# Nanobody variants against a phage gp6-like head-tail connector protein

Target sequence: MDEHKLLKPFKERMRVFHDLDDDNLSLILKSSESALKGLLGFDLMDYESGKELIMERSRYVFNDCLELFYDSFKNEIARLAIEEMEREYESKNDSTI

Starting nanobody (VHH): EVQLLESGGGLVQPGGSLRLSCAASGFSITDYRMSWVRQAPGKGPEWVSGIIVLLDFTYYADSVKGRFTISRDNSKNTLYLQMNSLRAEDTAVYYCARVDAKPDTYSSYYRGQGTLVTVSS

The predicted pose of the binder on its target:
């Protein structure tokens, strides 16, 4: 199982100081990254606030609270989505429609 | 095959209203972030509104906030844009888009052919 790039900071946030769950925690992080990327339509790993959302979704998954994540973070998700949209459409050198 | 078919455009006087529709096929709108984008004659594209259907969360460009409302009917796999208090500067071709991830930092879009909205006296 390849270690997720966010595993170390995620373990620190969760206060997990052992390595026994590394495969499971990496799997949760991969699941969160994939779910948010599919839902929002861009790669959140390219943004620090996106990495935060991946780790927070993963924390909610780990604590069996996933159903609460989206309501709790909808403003943060919206801000990132708007910021990405504005960046794409404010670039005069990008002819993408 | 992914298809987006916009309709409902036309000629309207300032202060008027129009409702645009976007019929989607080949995918479920509940699985994606959807948006309305417009392009005025001689200008670059401008995003108008977006919806994250799964979260029932909507957002708007400042230029249209309070006048436009994005909505959907999941059973018809259709997105709508209700446009009220229309102004001359709202004149544009309006596109419905599905937002997809790219390998880089930019989103890709699948969009239809658009529907023309003309706001003129």

The site on this gp6-like connector protein has two parts. One is a helix end and the loop after it, from Lys37 to Asp43, which the binder meets mainly through Arg33 in CDR1 and through CDR3. The other is a helical stretch from Tyr70 to Tyr89, where CDR2 and several framework residues cover a largely hydrophobic surface beside the target's Glu84 and Glu88. Numbering is sequential along each chain and follows no antibody scheme.

All structures and outcomes here are computed by a structure prediction model, so real binding may differ. Each variant is compared with the parent sequence, meaning the best design up to that point.

## Asp104→Ala

Asp104 sits in the binder's CDR3 and only grazes the target's Asp43. Replacing it with alanine is predicted to be neutral, and the parent sequence is kept. Ala104 has no consistent partner on the target. Removing one of two neighbouring negative charges might be expected to help, but these two are probably too loosely associated for it to matter.

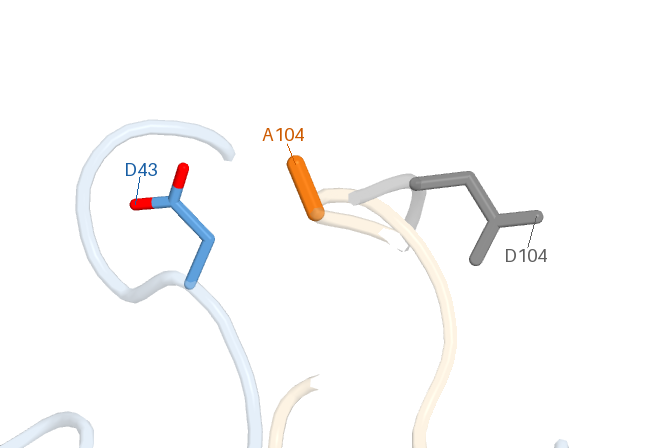
Asp104→Ala near target Asp43, with the old side chain in gray, the new one in orange and the target in blue. The close-ups each come from a single predicted structure, whose polar contacts are dashed; the text counts only contacts that most of the models share.

## Arg33→Val

Arg33 in CDR1 hydrogen-bonds to the backbone of target Leu40 and lies against Leu40 and Ala81, while its own backbone bonds to that of Leu39. The valine variant comes out far behind in the prediction and is dropped. The model cannot place it reliably on the target. A short, branched side chain presumably lacks the reach and the hydrogen-bond donors that seat arginine at this helix end.

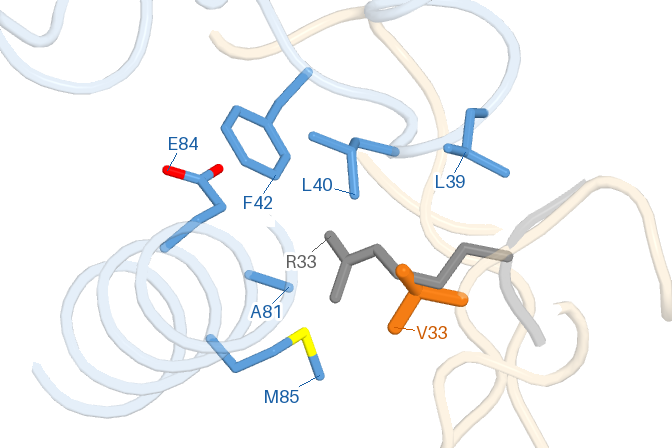
Arg33→Val with target Leu39, Leu40, Phe42, Ala81, Glu84 and Met85.

## Thr105→Gly

In CDR3, Thr105 rests against the target's Asp46. With glycine here the design is a far better predicted binder, and it becomes the parent sequence. Gly105 forms a main-chain hydrogen bond with the backbone of target Asp43. Glycine has no side chain and allows backbone angles that other residues resist, so it probably lets CDR3 turn close enough to pair with the target loop.

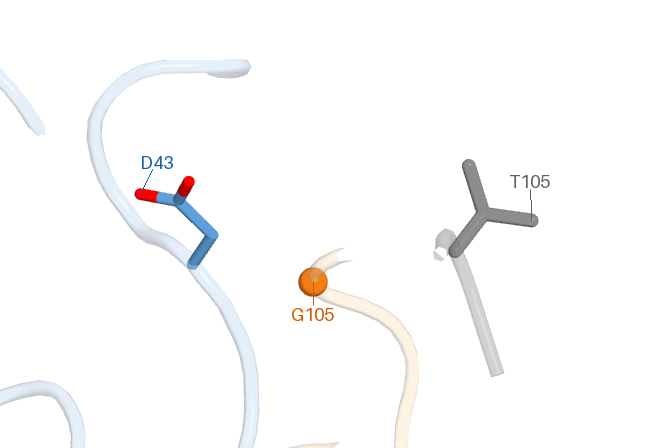
Thr105→Gly beside target Asp43, with the old binder superimposed on the new pose.

## Arg33→Gly

In the new parent sequence, binder Arg33 keeps its contacts with target Leu39, Leu40 and Ala81 and also forms a salt bridge with Glu84. Glycine at this position ranks far worse, so arginine stays. As with valine, no dependable binding arrangement emerges. Glycine could in principle still make the backbone bond to Leu39, which suggests that the arginine side chain is what holds this region in place.

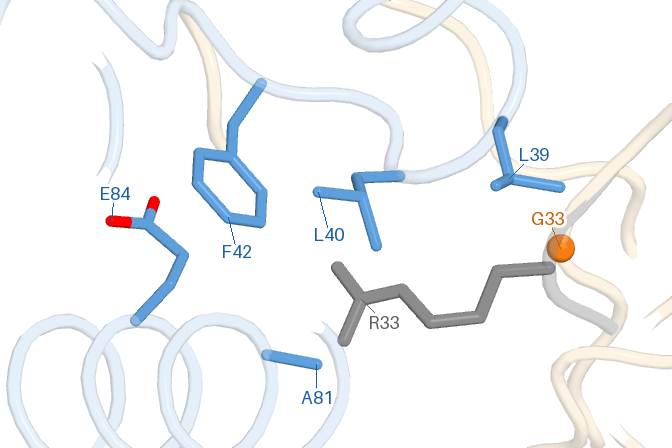
Arg33→Gly with target Leu39, Leu40, Phe42, Ala81 and Glu84.

## Tyr32→Asp

The adjacent CDR1 residue, Tyr32, makes only glancing contact with target Gly38 and Leu39. Aspartate is predicted to be strongly deleterious and is not kept. Asp32 finds no stable contact, the binder shifts, and the backbone bonds from Arg33 to target Leu39 and from Gly105 to target Asp43 both disappear. New framework contacts with target Tyr89 and Ile97 do not compensate. The tyrosine ring may support the shape of the binding loops more than it engages the target.

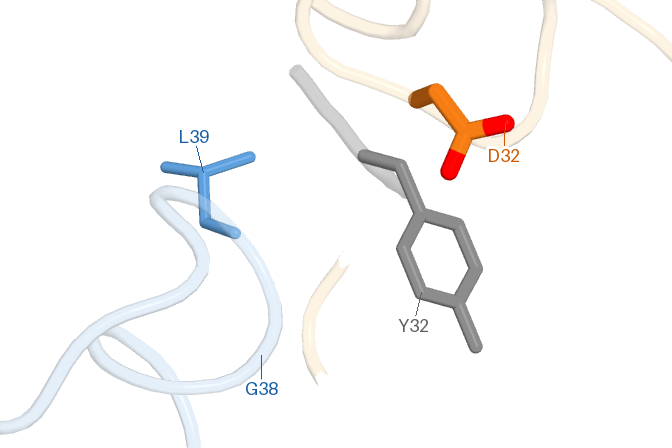
Tyr32→Asp next to target Gly38 and Leu39.

## Tyr59→Phe

Tyr59 in CDR2 lies over the target's Ile82 and Met85, and phenylalanine removes only its hydroxyl. The variant is a much poorer predicted binder, and tyrosine is retained. Phe59 touches the same two residues, so the local contacts do not explain the result. Elsewhere, binder Arg33 loses its salt bridge with target Glu84 and its contact with Ala81, hinting at an indirect role for the hydroxyl.

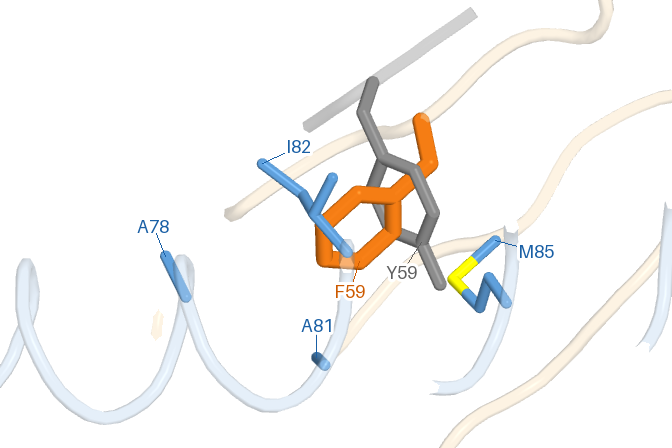
Tyr59→Phe with target Ala78, Ala81, Ile82 and Met85.

## Tyr109→His

Near the end of CDR3, Tyr109 touches Ile97, the last residue of the target chain. Histidine comes out behind in the prediction, leaving the parent sequence unchanged. His109 settles against target Met85 and Glu88, and the binder moves, losing the Arg33 backbone bond to target Leu39 and CDR2 interactions with Tyr70 and Lys74. Those distant losses may outweigh the new local contacts.

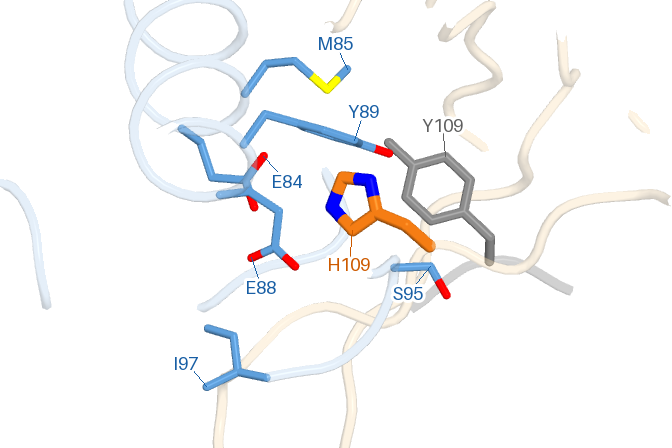
Tyr109→His among target residues including Met85, Glu88, Tyr89 and Ile97.

## Tyr106→Arg

Tyr106 in CDR3 brushes the target's Gly41, Arg87 and Glu88. Arginine here is predicted to be beneficial and is carried forward alongside Gly105. Arg106 forms a salt bridge with target Glu84, although it also comes near the positive charge of Arg87, and binder Ser107 loses a backbone hydrogen bond to Glu88. The likely gain is that a loosely placed ring gives way to a long, flexible side chain that reaches an opposite charge.

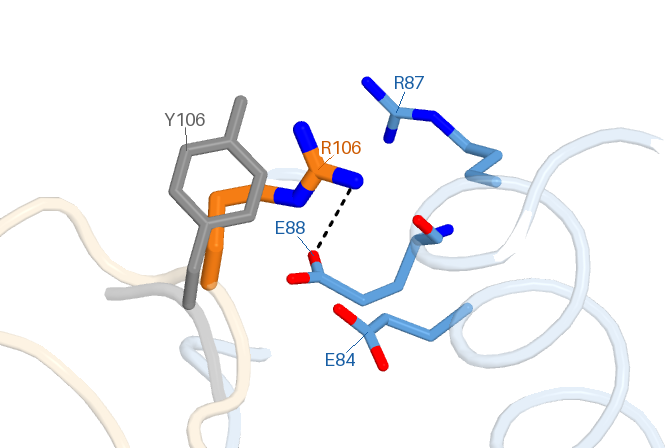
Tyr106→Arg with target Glu84, Arg87 and Glu88.

## Asp104→Asn

Binder Asp104 now has a marginal contact with target Asp46, and asparagine keeps its shape while removing its charge. The variant ranks about level with the parent sequence, which stays as it is. Asn104 is just as loosely associated with Asp46. Together with the alanine variant, this suggests that the charge at position 104 contributes little.

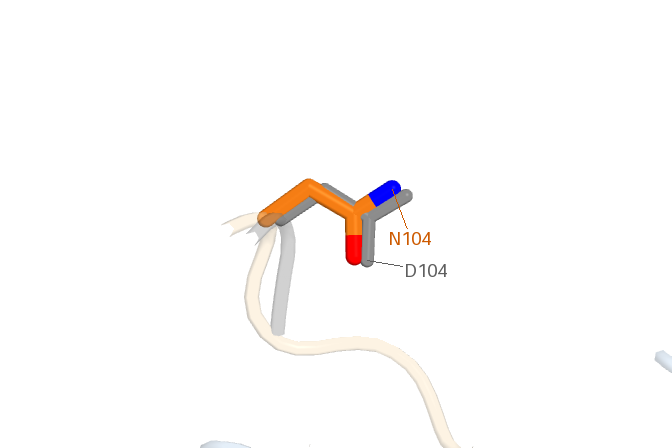
Asp104→Asn, with no target residue near enough to be drawn.

## Ser107→Gln

Ser107 in CDR3 makes a hydrogen bond to the backbone of target Gly41. The glutamine variant falls far behind in the prediction and is set aside. Gln107 lies against target Glu84 and Glu88 and no longer makes that bond. Both side chains are polar, but glutamine is probably too long to place its amide where the serine hydroxyl meets the loop.

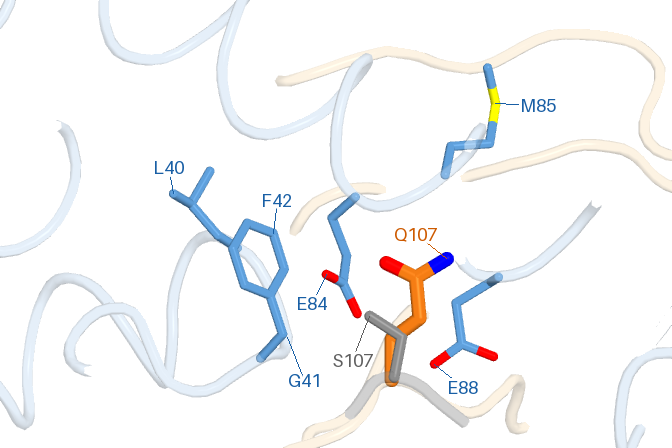
Ser107→Gln with target Leu40, Gly41, Phe42, Glu84, Met85 and Glu88.

## Gly105→Ile

The binder's Gly105 pairs with target Asp43, backbone to backbone. Isoleucine makes the design a far poorer predicted binder, so glycine remains. Ile105 loses the hydrogen bond and has no lasting contact of its own, and added contacts elsewhere, such as framework Val37 with target Tyr89, do not offset this. Like threonine, isoleucine branches close to the backbone and may block the turn that glycine permits.

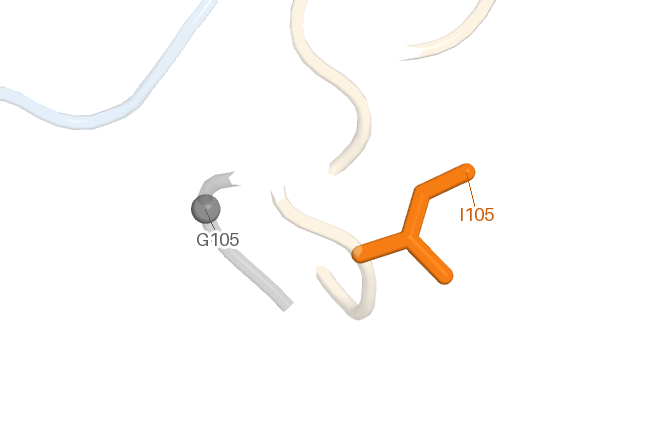
Gly105→Ile, with the old binder superimposed on the new pose and no target residue close enough to show.

## Gly105→Leu

Leucine, which branches one carbon farther out, takes the place of the same glycine that bonds to target Asp43. It ranks far worse and is discarded. Leu105 also fails to engage the target, and binder Ala101 loses contact with Phe42. Since threonine, isoleucine and leucine all trail glycine, the obstacle seems to be bulk or reduced backbone freedom, wherever the branch lies.

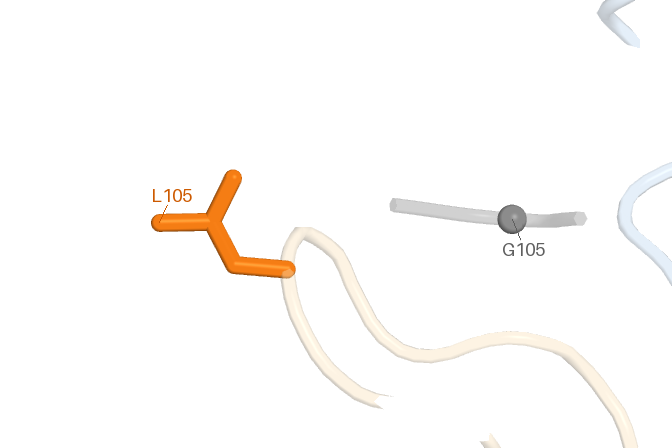
Gly105→Leu, with the old binder overlaid on the new pose and no target residue within drawing range.

## Tyr109→Phe

In the current parent sequence, binder Tyr109 only skims target Met85 and Glu88. Removing its hydroxyl is predicted to be deleterious, and the replacement is not adopted. Phe109 sits more closely against target Met85, Glu88 and Tyr89, and the framework gains contacts nearby. In CDR2, however, Leu55 loses its backbone hydrogen bond to target Lys74 and Phe57 leaves Ile82. Closer contact on this side of the interface may come at the expense of CDR2, as with histidine.

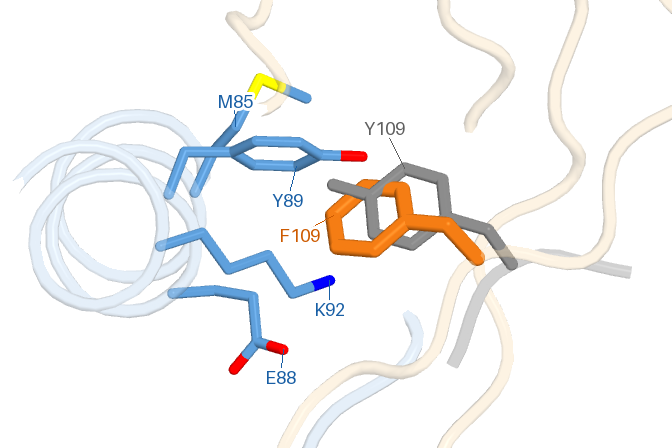
Tyr109→Phe with target Met85, Glu88, Tyr89 and Lys92.

## Arg106→Trp

Arg106 in CDR3 pairs with target Glu84 while lying close to Arg87. With tryptophan, the variant comes out behind in the prediction, and arginine is kept. Trp106 leans on target Arg87 and Glu88, removing both the like-charge pairing and the salt bridge. Tyrosine and tryptophan both rank below arginine, which suggests that charge pairing is worth more here than aromatic surface.

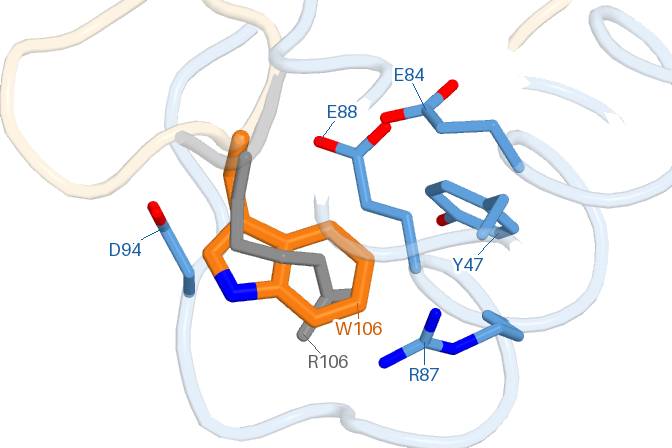
Arg106→Trp with target Tyr47, Glu84, Arg87, Glu88 and Asp94.

## Leu55→Ile

Leu55 in CDR2 nestles among target Tyr70, Lys74 and Ile77, and its backbone hydrogen-bonds to Lys74. The isoleucine variant is a better predicted binder and becomes the parent sequence. Ile55 touches the same three residues and adds Ala78, though the hydrogen bond is no longer seen. Its different branching probably fits this hydrophobic helix face more closely. Changes elsewhere, including a new hydrogen bond from binder Tyr109 to target Glu88, may also contribute.

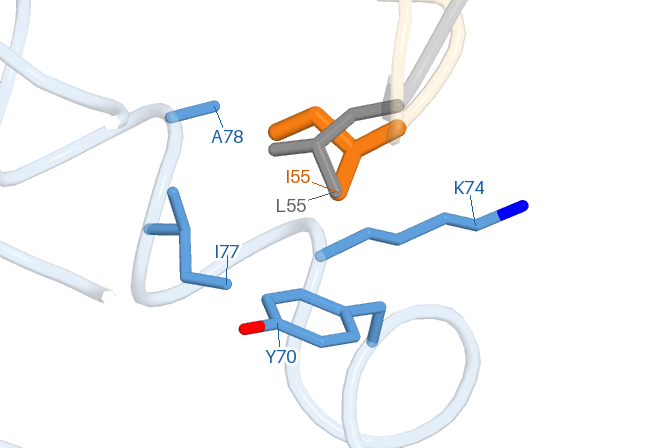
Leu55→Ile against target Tyr70, Lys74, Ile77 and Ala78.

## Tyr109→Val

Binder Tyr109 now hydrogen-bonds to target Glu88 and rests against Thr96 and Ile97. Valine ranks worse, so the parent sequence stands. Val109 retains only a faint contact with Ile97, and binder Arg33 loses contact with target Phe42. A small nonpolar side chain appears to give up the tyrosine's interactions without bringing anything in return.

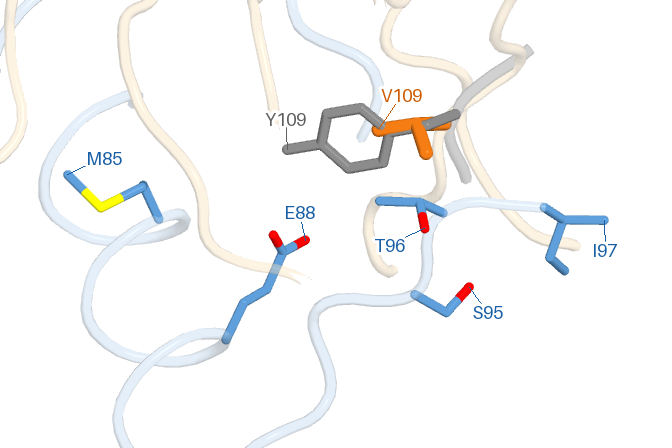
Tyr109→Val with target Met85, Glu88, Ser95, Thr96 and Ile97.

## Tyr109→Asp

Aspartate puts a short, negatively charged side chain where binder Tyr109 meets target Glu88, Thr96 and Ile97. The replacement is predicted to be neutral, and tyrosine stays. Asp109 makes no persistent contact with the target. The salt bridge to target Glu84 passes from binder Arg106 to Arg33, Ala101 gains a backbone bond to target Gly41, and Tyr59 regains target Ile82. These adjustments may balance the loss, and they indicate that the tyrosine's own contacts are not indispensable.

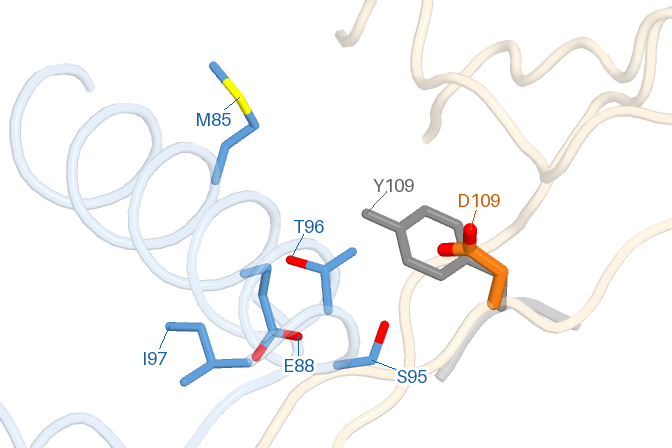
Tyr109→Asp with target Met85, Glu88, Ser95, Thr96 and Ile97.

## Ile55→Thr

Ile55 in CDR2 covers the target's Tyr70, Lys74, Ile77 and Ala78. Threonine, similarly branched but smaller and polar, comes out far behind in the prediction and is not kept. Thr55 reaches only Lys74. With both leucine and isoleucine preferable here, the patch seems to need a nonpolar side chain large enough to span it.

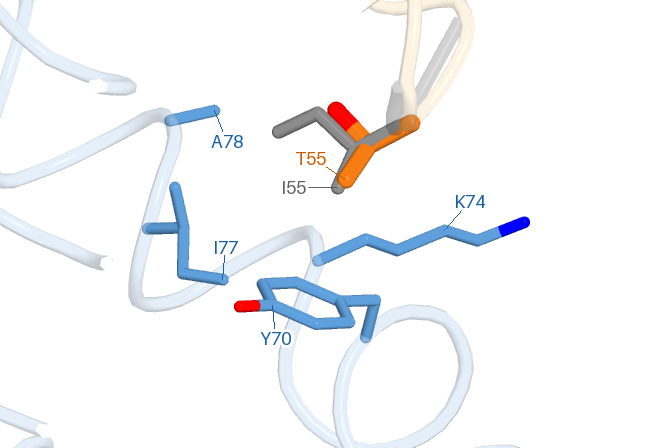
Ile55→Thr against target Tyr70, Lys74, Ile77 and Ala78.

## Leu55→Ile + Thr105→Gly + Tyr106→Arg

The best design overall carries these three replacements. It ranks far better than the starting nanobody, and its interface is predicted with confidence.

Final sequence: EVQLLESGGGLVQPGGSLRLSCAASGFSITDYRMSWVRQAPGKGPEWVSGIIVLIDFTYYADSVKGRFTISRDNSKNTLYLQMNSLRAEDTAVYYCARVDAKPDGRSSYYRGQGTLVTVSS

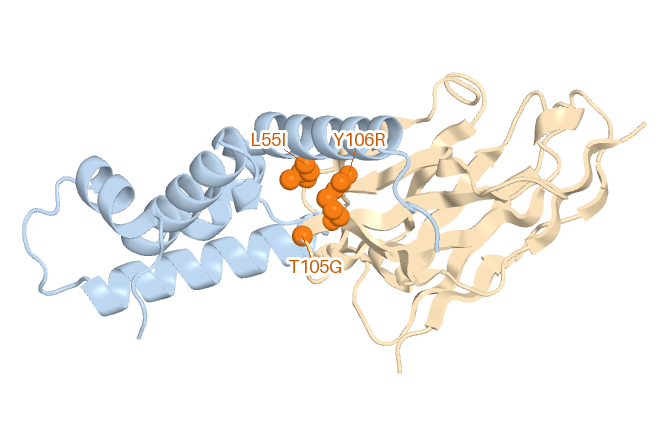
The whole final complex, with the target in pale blue, the binder in pale orange and the side chains that differ from the start as orange spheres.

## What the predictions favor against this target

The predictions favor a binder that hydrogen-bonds to the exposed backbone between target Leu39 and Asp43. Binder Arg33 engages Leu39 and Leu40, the short polar Ser107 engages Gly41, and Gly105 brings the CDR3 main chain up to Asp43. Shortening residue 33, lengthening residue 107 or adding bulk at 105 carries a large predicted cost.

On the helical face they favor well-fitted hydrophobic cover. Isoleucine is the best residue tried at binder position 55, against target Tyr70, Lys74, Ile77 and Ala78, and a small polar residue is best avoided there. The binder's Phe57, Tyr59 and Trp47 extend that cover to Ile82 and Met85, although positions 47 and 57 are untested. Near target Glu84, arginine at binder position 106 is preferred to an aromatic ring.

Contacts alone are an incomplete guide to what can be changed. The predictions favor keeping the binder's Tyr32 and the hydroxyl of Tyr59, despite their small apparent part in the interface. At position 109, histidine, phenylalanine and valine rank below tyrosine, while aspartate is tolerated. Position 104, at the rim of the site, accepts alanine or asparagine with little predicted effect.